# A nanobody paratope on a DUF982 domain-containing protein

The target is a DUF982 domain-containing protein from Ciceribacter, and the binder is a nanobody; residues in both are numbered sequentially along the chains shown.

Target sequence: MEDHMNELHITWCKPVIIRLPSGLTRRFDGPYEAKDFLENEWPLRRGRHRDNASRQCEAALKRIGSAEIAREAFIAAAIEADCYDTGEIAAAA

Starting nanobody, the first current lead: EVQLVESGGGLVQTGDSLRLSCAASGSSFVINQMAWFRQAPGKQRELVARVTYSGRTKYADFAKVRFTISRDTAKQTVYLQMSSLRPEDTAVYYCAVRIPVVDYWGQGTQVTVSS

Every structure and every outcome below is computed, taken from a model's own judgement of the interface; nothing here has been measured.

## CDR1 and the helical stretch from Glu72 to Ile79

Trial 1 pairs Phe29Leu in CDR1 with Val97Pro in CDR3. Together they are predicted to be strongly detrimental to binding, and the current lead stays. In the lead, the binder's Phe29 packs on the target's Glu72, Ile75 and Ala76, while Val97 only grazes Ile89. The model finds no reliable arrangement for the variant, so its new contacts cannot be read. Leucine lacks phenylalanine's aromatic ring, which may matter, but the proline swap cannot be separated from it.

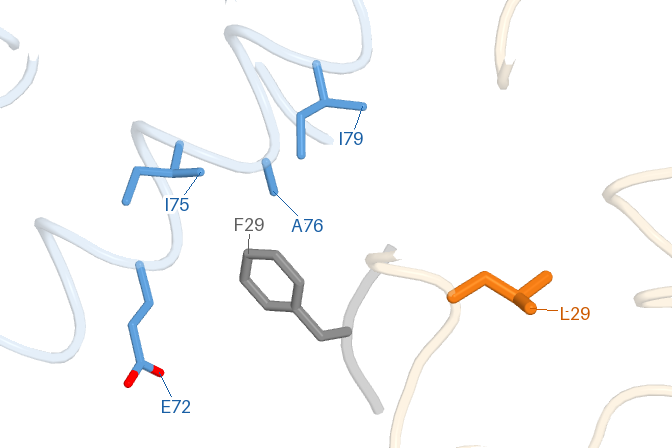
Close-up of Phe29Leu, laid onto the earlier design's pose, with the target's Glu72, Ile75, Ala76 and Ile79; the old side chain is gray, the new one orange and the target's residues blue. In every panel, a dashed line is a polar contact in that particular model; the description keeps to bonds found in a majority of the models.

Trial 2 returns to the same lead. The sequence containing Val30Ile + Gly55Glu + Pro100Glu is predicted to bind the target more loosely, so it is set aside. In CDR1, Ile30 keeps valine's packing on the target's Ala76 and Ile79. In CDR2, position 55 has no lasting contact before or after. In CDR3, Pro100 packs on Ile79, whereas Glu100 makes only faint contact with Arg71, Glu72, Ile75 and Thr86. Placing a negative charge near the target's Glu72 is a plausible cost, and a new hydrogen bond from the binder's Ser54 to Asp82 does not make up the difference.

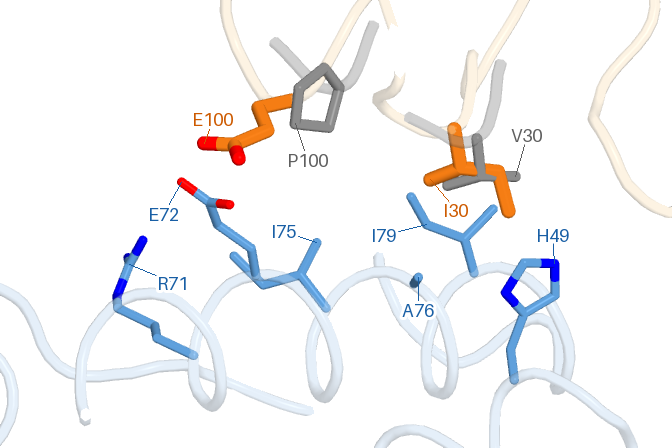
Close-up of Val30Ile and Pro100Glu with the target's His49, Arg71, Glu72, Ile75, Ala76 and Ile79.

Trial 3 concerns CDR1 and CDR2. Introducing Phe29Tyr + Tyr53Leu + Arg56Ser into the binder is predicted to decrease its affinity for the target greatly, and the lead is unchanged. Before the swaps, Phe29 sits on Glu72, Ile75 and Ala76, Tyr53 packs on Ile79 and Glu80, and Arg56 forms a salt bridge with the target's Asp82. No trustworthy pose emerges afterwards. Serine carries no charge to pair with Asp82, which probably contributes, though the three swaps cannot be told apart.

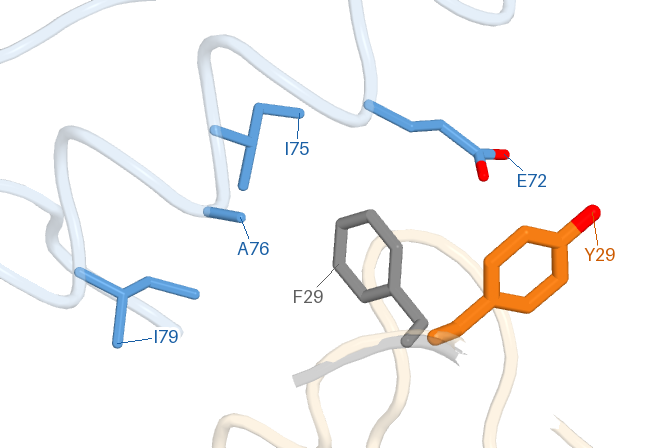
Close-up of Phe29Tyr with the target's Glu72, Ile75, Ala76 and Ile79.

Trial 4 places Val30Ile + Asn32Leu, both in CDR1, on this binder: it is expected to bind the target just like the current lead, which is therefore kept. Ile30 holds Ala76 and Ile79 and adds the target's His49. Asn32 packs on Ile79 and Thr86 and hydrogen-bonds to Thr86; Leu32 gives up that bond but packs on Tyr84 as well. Elsewhere, Ser54 gains a hydrogen bond to Asp82, while Phe29 loses Ala76 and Arg98 loses its bond to the backbone of Gly87. Added greasy contact may roughly offset the lost polar ones.

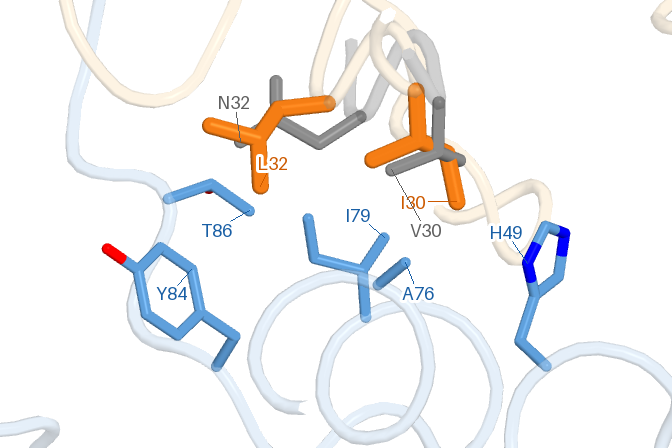
Close-up of Asn32Leu and Val30Ile with the target's His49, Ala76, Ile79, Tyr84 and Thr86.

Trial 5 combines Val30Trp in CDR1 with Tyr53Leu in CDR2. The pair is likely, relative to the current lead, to be severely detrimental to binding the target, and it is not carried forward. Val30 packs on Ala76 and Ile79, and Tyr53 on Ile79 and Glu80, so both swaps fall around the same target residue, Ile79. The variant's pose is too uncertain to interpret. Tryptophan is far larger than valine and may not fit where isoleucine does, but Tyr53Leu could equally be responsible.

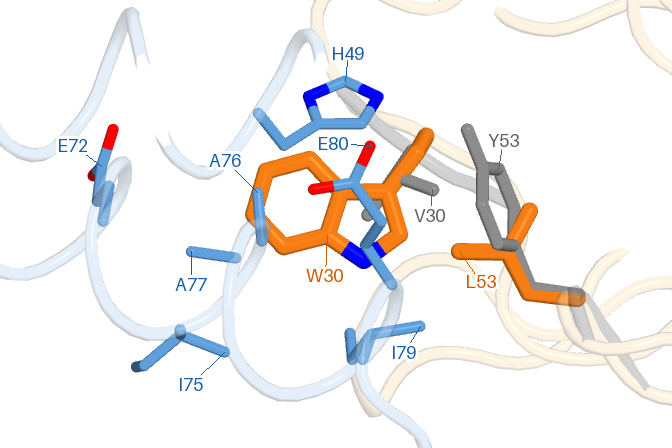
Close-up of Val30Trp and Tyr53Leu, laid onto the earlier design's pose, with the target's His49, Glu72, Ile75, Ala76, Ala77, Ile79 and Glu80.

## Arg98 and the tip of CDR2

Trial 6 touches all three CDRs. The sequence containing Ala35Ser + Tyr53Leu + Arg98His is predicted to bind the target much more loosely, and the lead remains. Ala35 merely brushes the target's Ile89. Arg98, in CDR3, has a larger role, with its side chain hydrogen-bonding to the backbone of Thr86, Gly87 and Glu88 and packing on Ile89. The variant yields no dependable pose, so the fate of these contacts is unknown. Leucine lacks both the ring and the hydroxyl of Tyr53, a possible part of the loss.

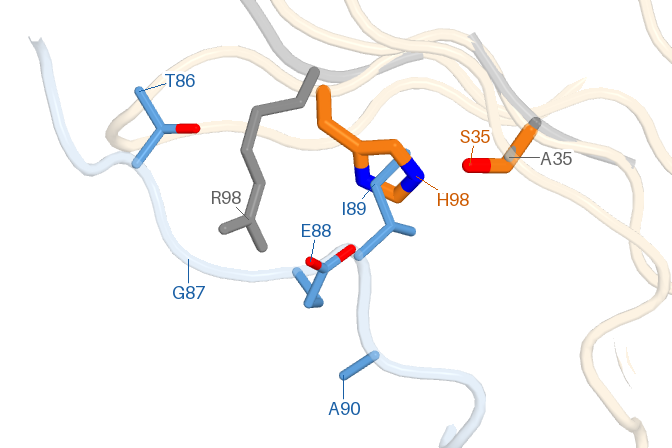
Close-up of Arg98His and Ala35Ser, laid onto the earlier design's pose, with the target's Thr86, Gly87, Glu88, Ile89 and Ala90.

Trial 7 makes two small swaps. Introducing Ser28Pro + Ser54Ala into the binder is predicted to increase its affinity for the target, and this sequence becomes the current lead. Position 28, in CDR1, makes no steady contact with either residue. Ala54, in CDR2, packs on the target's Asp82 as Ser54 did. Phe29 drops Ile75 and Ala76, while Pro100 picks up Ile75. These contacts do not explain the gain, and neither swap can be given the credit.

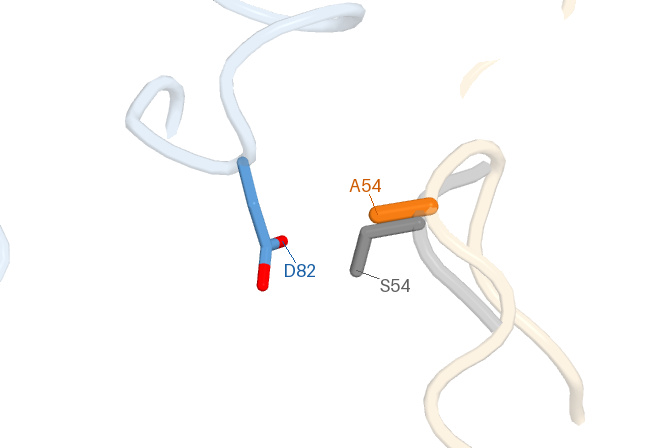
Close-up of Ser54Ala with the target's Asp82.

Trial 8 puts Tyr53Phe + Ala54Lys + Arg98Tyr on the new lead: the binder is now expected to bind the target far more loosely, and the swaps are dropped. Tyr53 had packed on Ile79 and Glu80, Ala54 on Asp82, and Arg98 had held the backbone of Thr86, Gly87 and Glu88. No confident arrangement replaces them. A lysine near the target's Asp82 might have been thought attractive on charge alone, so the cause stays open.

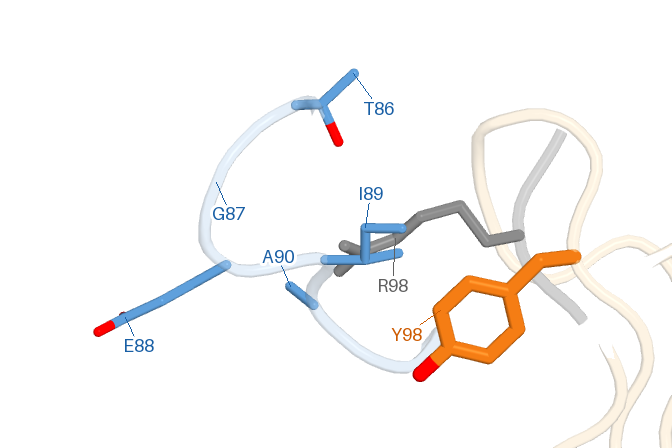
Close-up of Arg98Tyr with the target's Thr86, Gly87, Glu88, Ile89 and Ala90.

## The surface around Ile89

Trial 9 changes one residue in each CDR. Val30Ile + Arg50Ser + Asp103Leu is likely, relative to the current lead, to be beneficial for binding the target, and the trio is carried forward. Ile30 keeps valine's contacts with His49, Ala76 and Ile79. Ser50 abandons Arg50's salt bridge with the target's Glu88 and just grazes Ile89. In CDR3, Asp103 packed only on Ile89, while Leu103 also covers Ala92 and Ala93. An uncharged, greasy side chain suits those neighbours better, which may help. Phe29 also regains Ile75 and Ala76, although Asn32 and Gln33 each lose a hydrogen bond.

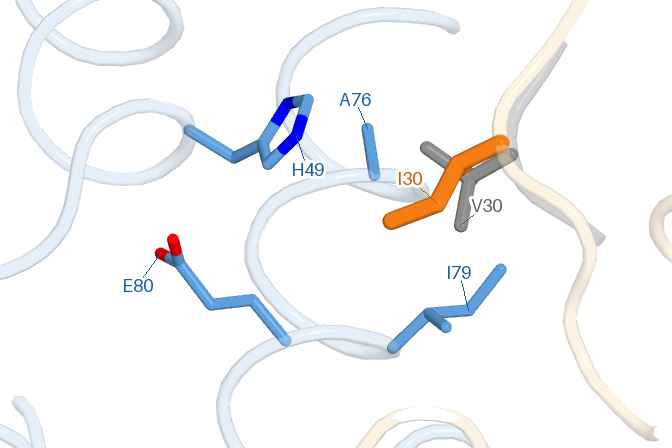
Close-up of Val30Ile with the target's His49, Ala76, Ile79 and Glu80.

Trial 10 builds on that lead. The sequence containing Gln33Arg + Tyr53Phe is predicted to bind the target much more loosely, so neither swap is kept. Gln33, in CDR1, packs on Ile89; Arg33 finds no steady partner. Phe53 still packs on Ile79 and Glu80, just as Tyr53 does. The framework's Leu47 comes away from Ile89 and Ala90, and Arg98 loses one backbone hydrogen bond. A longer, charged side chain is probably a poor match for the target's greasy Ile89, though the loss of Tyr53's hydroxyl may also count.

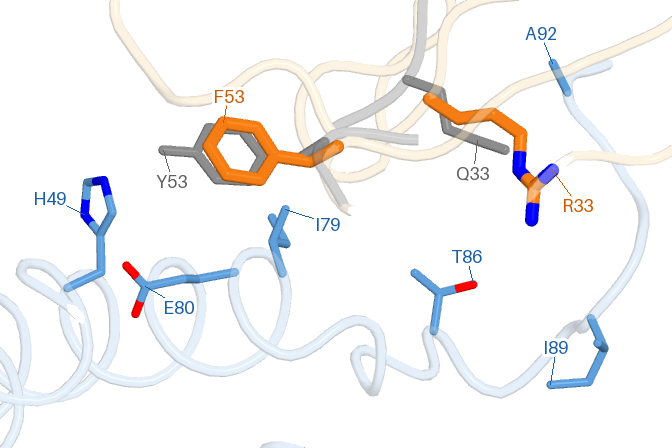
Close-up of Tyr53Phe and Gln33Arg with the target's His49, Ile79, Glu80, Thr86, Ile89 and Ala92.

Trial 11 joins CDR1 and CDR3. Introducing Asn32Tyr + Arg98Tyr into the binder is predicted to decrease its affinity for the target sharply, leaving the lead in place. Tyr32 looks productive: it keeps Ile79, adds packing on Tyr84 and hydrogen-bonds to that residue's backbone. Tyr98 does not. Arg98's bonds to Thr86 and to the backbone of Thr86 and Gly87 give way to slight contact with Thr86 and Ile89. The bulky ring seems to find no firm seat there, but the two swaps were not tested apart.

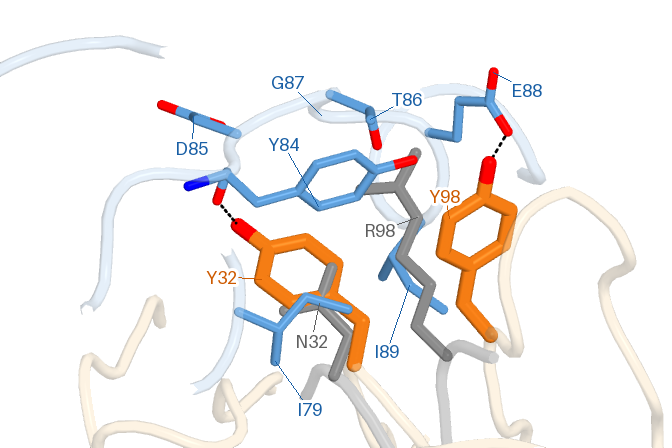
Close-up of Arg98Tyr and Asn32Tyr with the target's Ile79, Tyr84, Asp85, Thr86, Gly87, Glu88 and Ile89.

Trial 12 tries Arg98Thr + Pro100Met, both in CDR3, on this binder: it is expected to bind the target more tightly, and it becomes the current lead. Thr98 gives up all of Arg98's hydrogen bonds and packs on Ile89 instead. Pro100 had only light contacts, whereas Met100 packs on Glu72 and Ile75; its long, greasy side chain plausibly suits Ile75. Asn32 now hydrogen-bonds to the backbone of Tyr84, and Thr52 to Asp82, while Lys58 loses a salt bridge with Glu88. The prediction improves without Arg98's bonds, at least when Met100 is present.

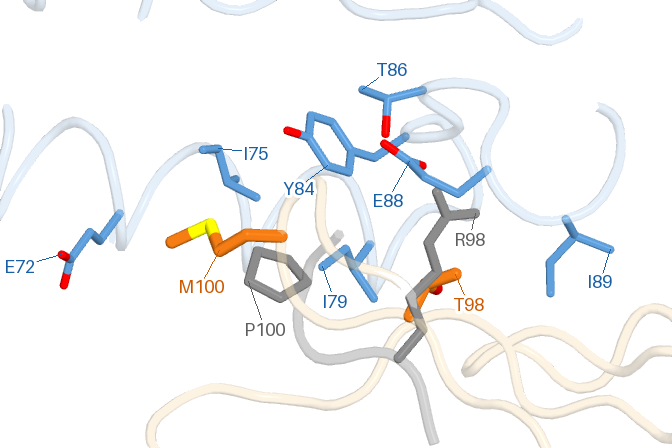
Close-up of Arg98Thr and Pro100Met with the target's Glu72, Ile75, Ile79, Tyr84, Thr86, Glu88 and Ile89.

## Between Asp82 and the Ile89 to Ala93 end

Trial 13 enlarges two small CDR2 residues. Ser50Phe + Ala54Arg is likely, relative to the current lead, to be highly detrimental to binding the target, and the lead stands. Locally, contacts increase: Phe50 packs on Ile89, and Arg54 spreads over Leu44, Glu80, Ala81 and Asp82. Yet Phe29, in CDR1, loses Glu72, Ile75 and Ala76 altogether. The added bulk may shift the binder enough to cost it that anchor, though which swap does so is unclear.

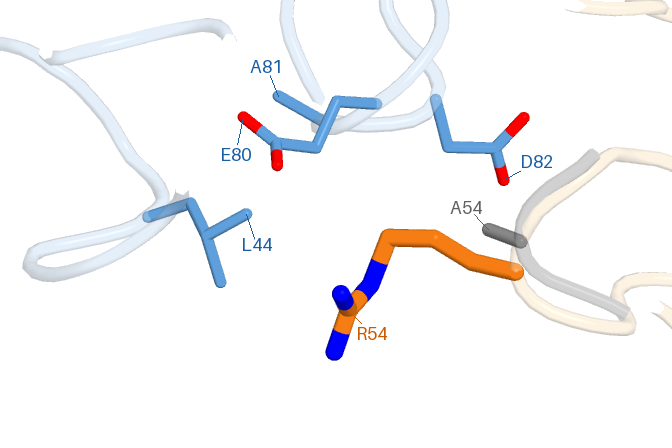
Close-up of Ala54Arg with the target's Leu44, Glu80, Ala81 and Asp82.

Trial 14 stays within CDR1. The sequence containing Phe29Gly + Gln33Asn is predicted to bind the target far more loosely, and it goes no further. Asn33 packs on Ile89 just as Gln33 does. Gly29, with no side chain to offer, makes no steady contact where Phe29 had covered Glu72, Ile75 and Ala76. The contacts therefore point towards position 29, without excluding a share for position 33.

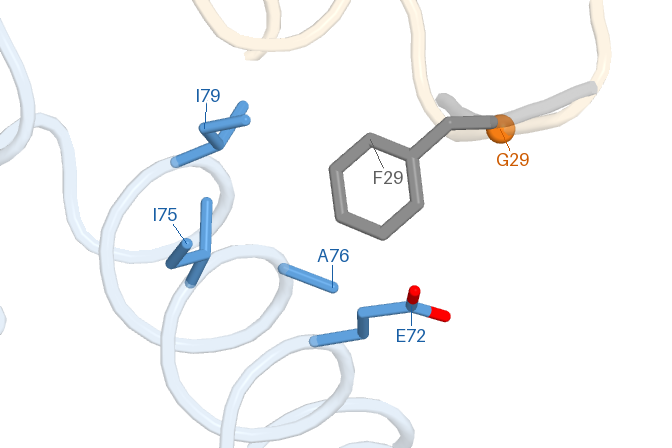
Close-up of Phe29Gly with the target's Glu72, Ile75, Ala76 and Ile79.

Trial 15 again pairs neighbours in CDR1. Introducing Phe29Ile + Asn32Trp into the binder is predicted to decrease its affinity for the target markedly, so the lead is retained. Trp32 packs widely, on Ile75, Ile79, Tyr84 and Thr86, but loses Asn32's hydrogen bond to the backbone of Tyr84. Ile29 holds nothing steadily. The whole pose shifts: Gln33 gains hydrogen bonds to Thr86 and the backbone of Gly87, while Thr52 loses its bond to Asp82. Isoleucine is smaller than phenylalanine and may not fill its place.

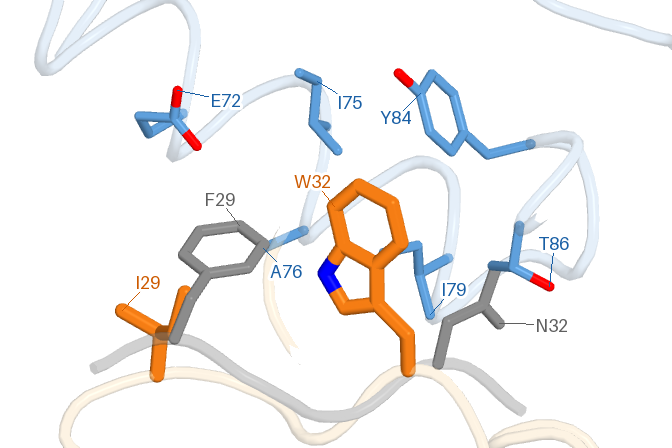
Close-up of Asn32Trp and Phe29Ile with the target's Glu72, Ile75, Ala76, Ile79, Tyr84 and Thr86.

Trial 16 sets Tyr53Phe in CDR2 and Val101Met in CDR3 on this binder: it is expected to bind the target much more loosely, and the lead is untouched. Phe53 keeps its packing on Ile79 and Glu80, and Met101 adds Tyr84 to valine's contact with Thr86. The visible losses lie elsewhere, with Phe29 leaving Ile75 and Ala76, and Leu47 leaving Ile89. Phenylalanine lacks only tyrosine's hydroxyl, which may matter, but no listed contact shows how.

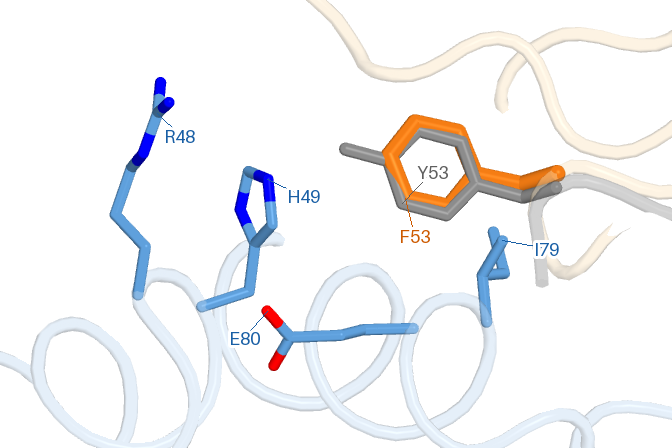
Close-up of Tyr53Phe with the target's Arg48, His49, Ile79 and Glu80.

Trial 17 links CDR1 with the end of CDR3. Phe29Ile + Leu103Asp is likely, relative to the current lead, to be strongly detrimental to binding the target, and it is not adopted. Ile29 only skims His49, Glu72 and Ala76. Asp103 actually gains local contacts, packing on Ile89 and hydrogen-bonding to the backbone of Ala90, where Leu103 had touched Glu88, Ile89 and Ala92 lightly. The pose shifts, and Thr52 again loses Asp82. The weakened hold at position 29 is the likelier cause, but a charge among greasy residues may add to it.

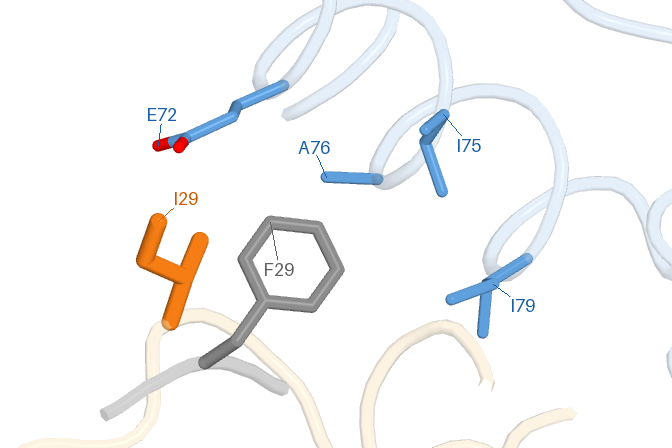
Close-up of Phe29Ile with the target's Glu72, Ile75, Ala76 and Ile79.

Trial 18 places arginine in CDR2 and CDR3. The sequence containing Ser50Arg + Thr98Arg is predicted to bind the target far more loosely, and the lead does not change. Arg50 packs on Ile89 without recovering the salt bridge to Glu88 that an arginine here once made. Arg98 packs on Thr86 but recovers none of its former hydrogen bonds. Phe29 loses Ile75, and Asn32 loses the backbone of Tyr84. Two positive, bulky side chains near Ile89 may crowd this version of the interface.

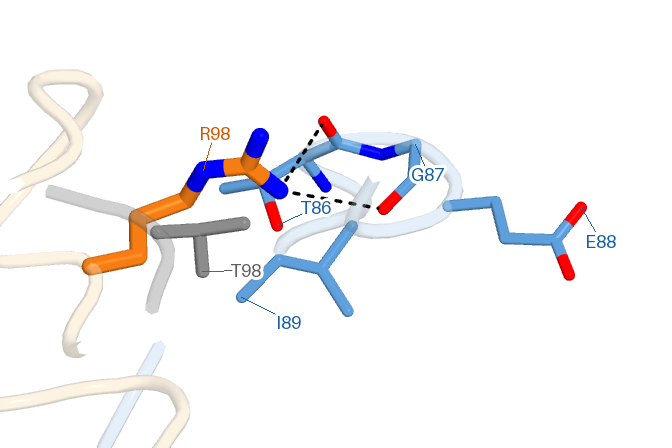
Close-up of Thr98Arg with the target's Thr86, Gly87, Glu88 and Ile89.

## The assembled interface

The best design overall is the one from trial 12. It carries Ser28Pro + Val30Ile + Arg50Ser + Ser54Ala + Arg98Thr + Pro100Met + Asp103Leu, and it is predicted to bind far more tightly than the starting nanobody, through an interface the model places with confidence.

Final sequence: EVQLVESGGGLVQTGDSLRLSCAASGSPFIINQMAWFRQAPGKQRELVASVTYAGRTKYADFAKVRFTISRDTAKQTVYLQMSSLRPEDTAVYYCAVTIMVVLYWGQGTQVTVSS

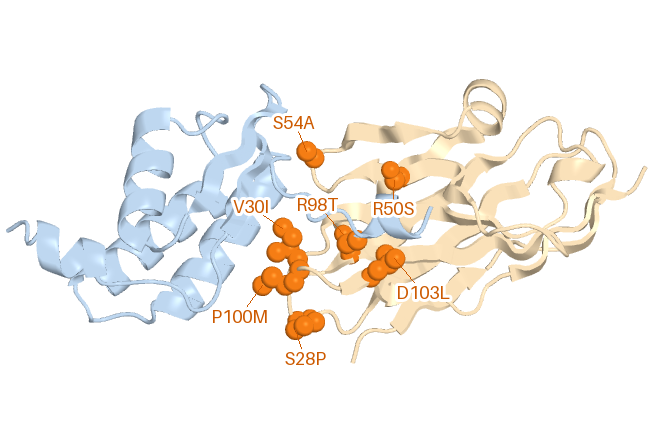
The whole final complex, with the target in pale blue, the binder in pale orange and the side chains that differ from the start as orange spheres.

## What this target wants from a binder

The predictions favor a mostly greasy paratope with a few well-placed polar contacts. Phe29 is the clearest anchor, on the target's Glu72, Ile75 and Ala76. Leucine, tyrosine, glycine and isoleucine there all came with large predicted losses, always alongside another swap. Beside it, position 30 accepts valine or isoleucine; tryptophan appeared only in a much weaker pair.

Tyr53, over Ile79 and Glu80, is best left alone: every combination replacing it fell far behind, even when phenylalanine kept the same packing. Near Asp82, the predictions favor keeping Arg56 for its salt bridge and a small residue at 54, since lysine and arginine there both came with large losses. Position 50 also looks better small in the final setting.

Around Ile89, Gln33 is worth keeping, and position 103 seems to prefer leucine to aspartate, though neither was tested alone. Position 98 depends on its surroundings: arginine served the early designs, threonine fits the final one, and histidine and tyrosine appeared only in much weaker combinations. At position 100, methionine reaching Ile75 is favored, whereas glutamate near Glu72 is best avoided. Asn32 can hydrogen-bond to the backbone of Tyr84, and larger aromatic residues there gave no predicted benefit in the pairs tried.

The broader lesson is that more local contact is not enough. Several swaps gained contacts of their own while Phe29 lost its hold, and those designs were predicted to be much weaker. A new swap is best judged by whether it leaves that anchor in place.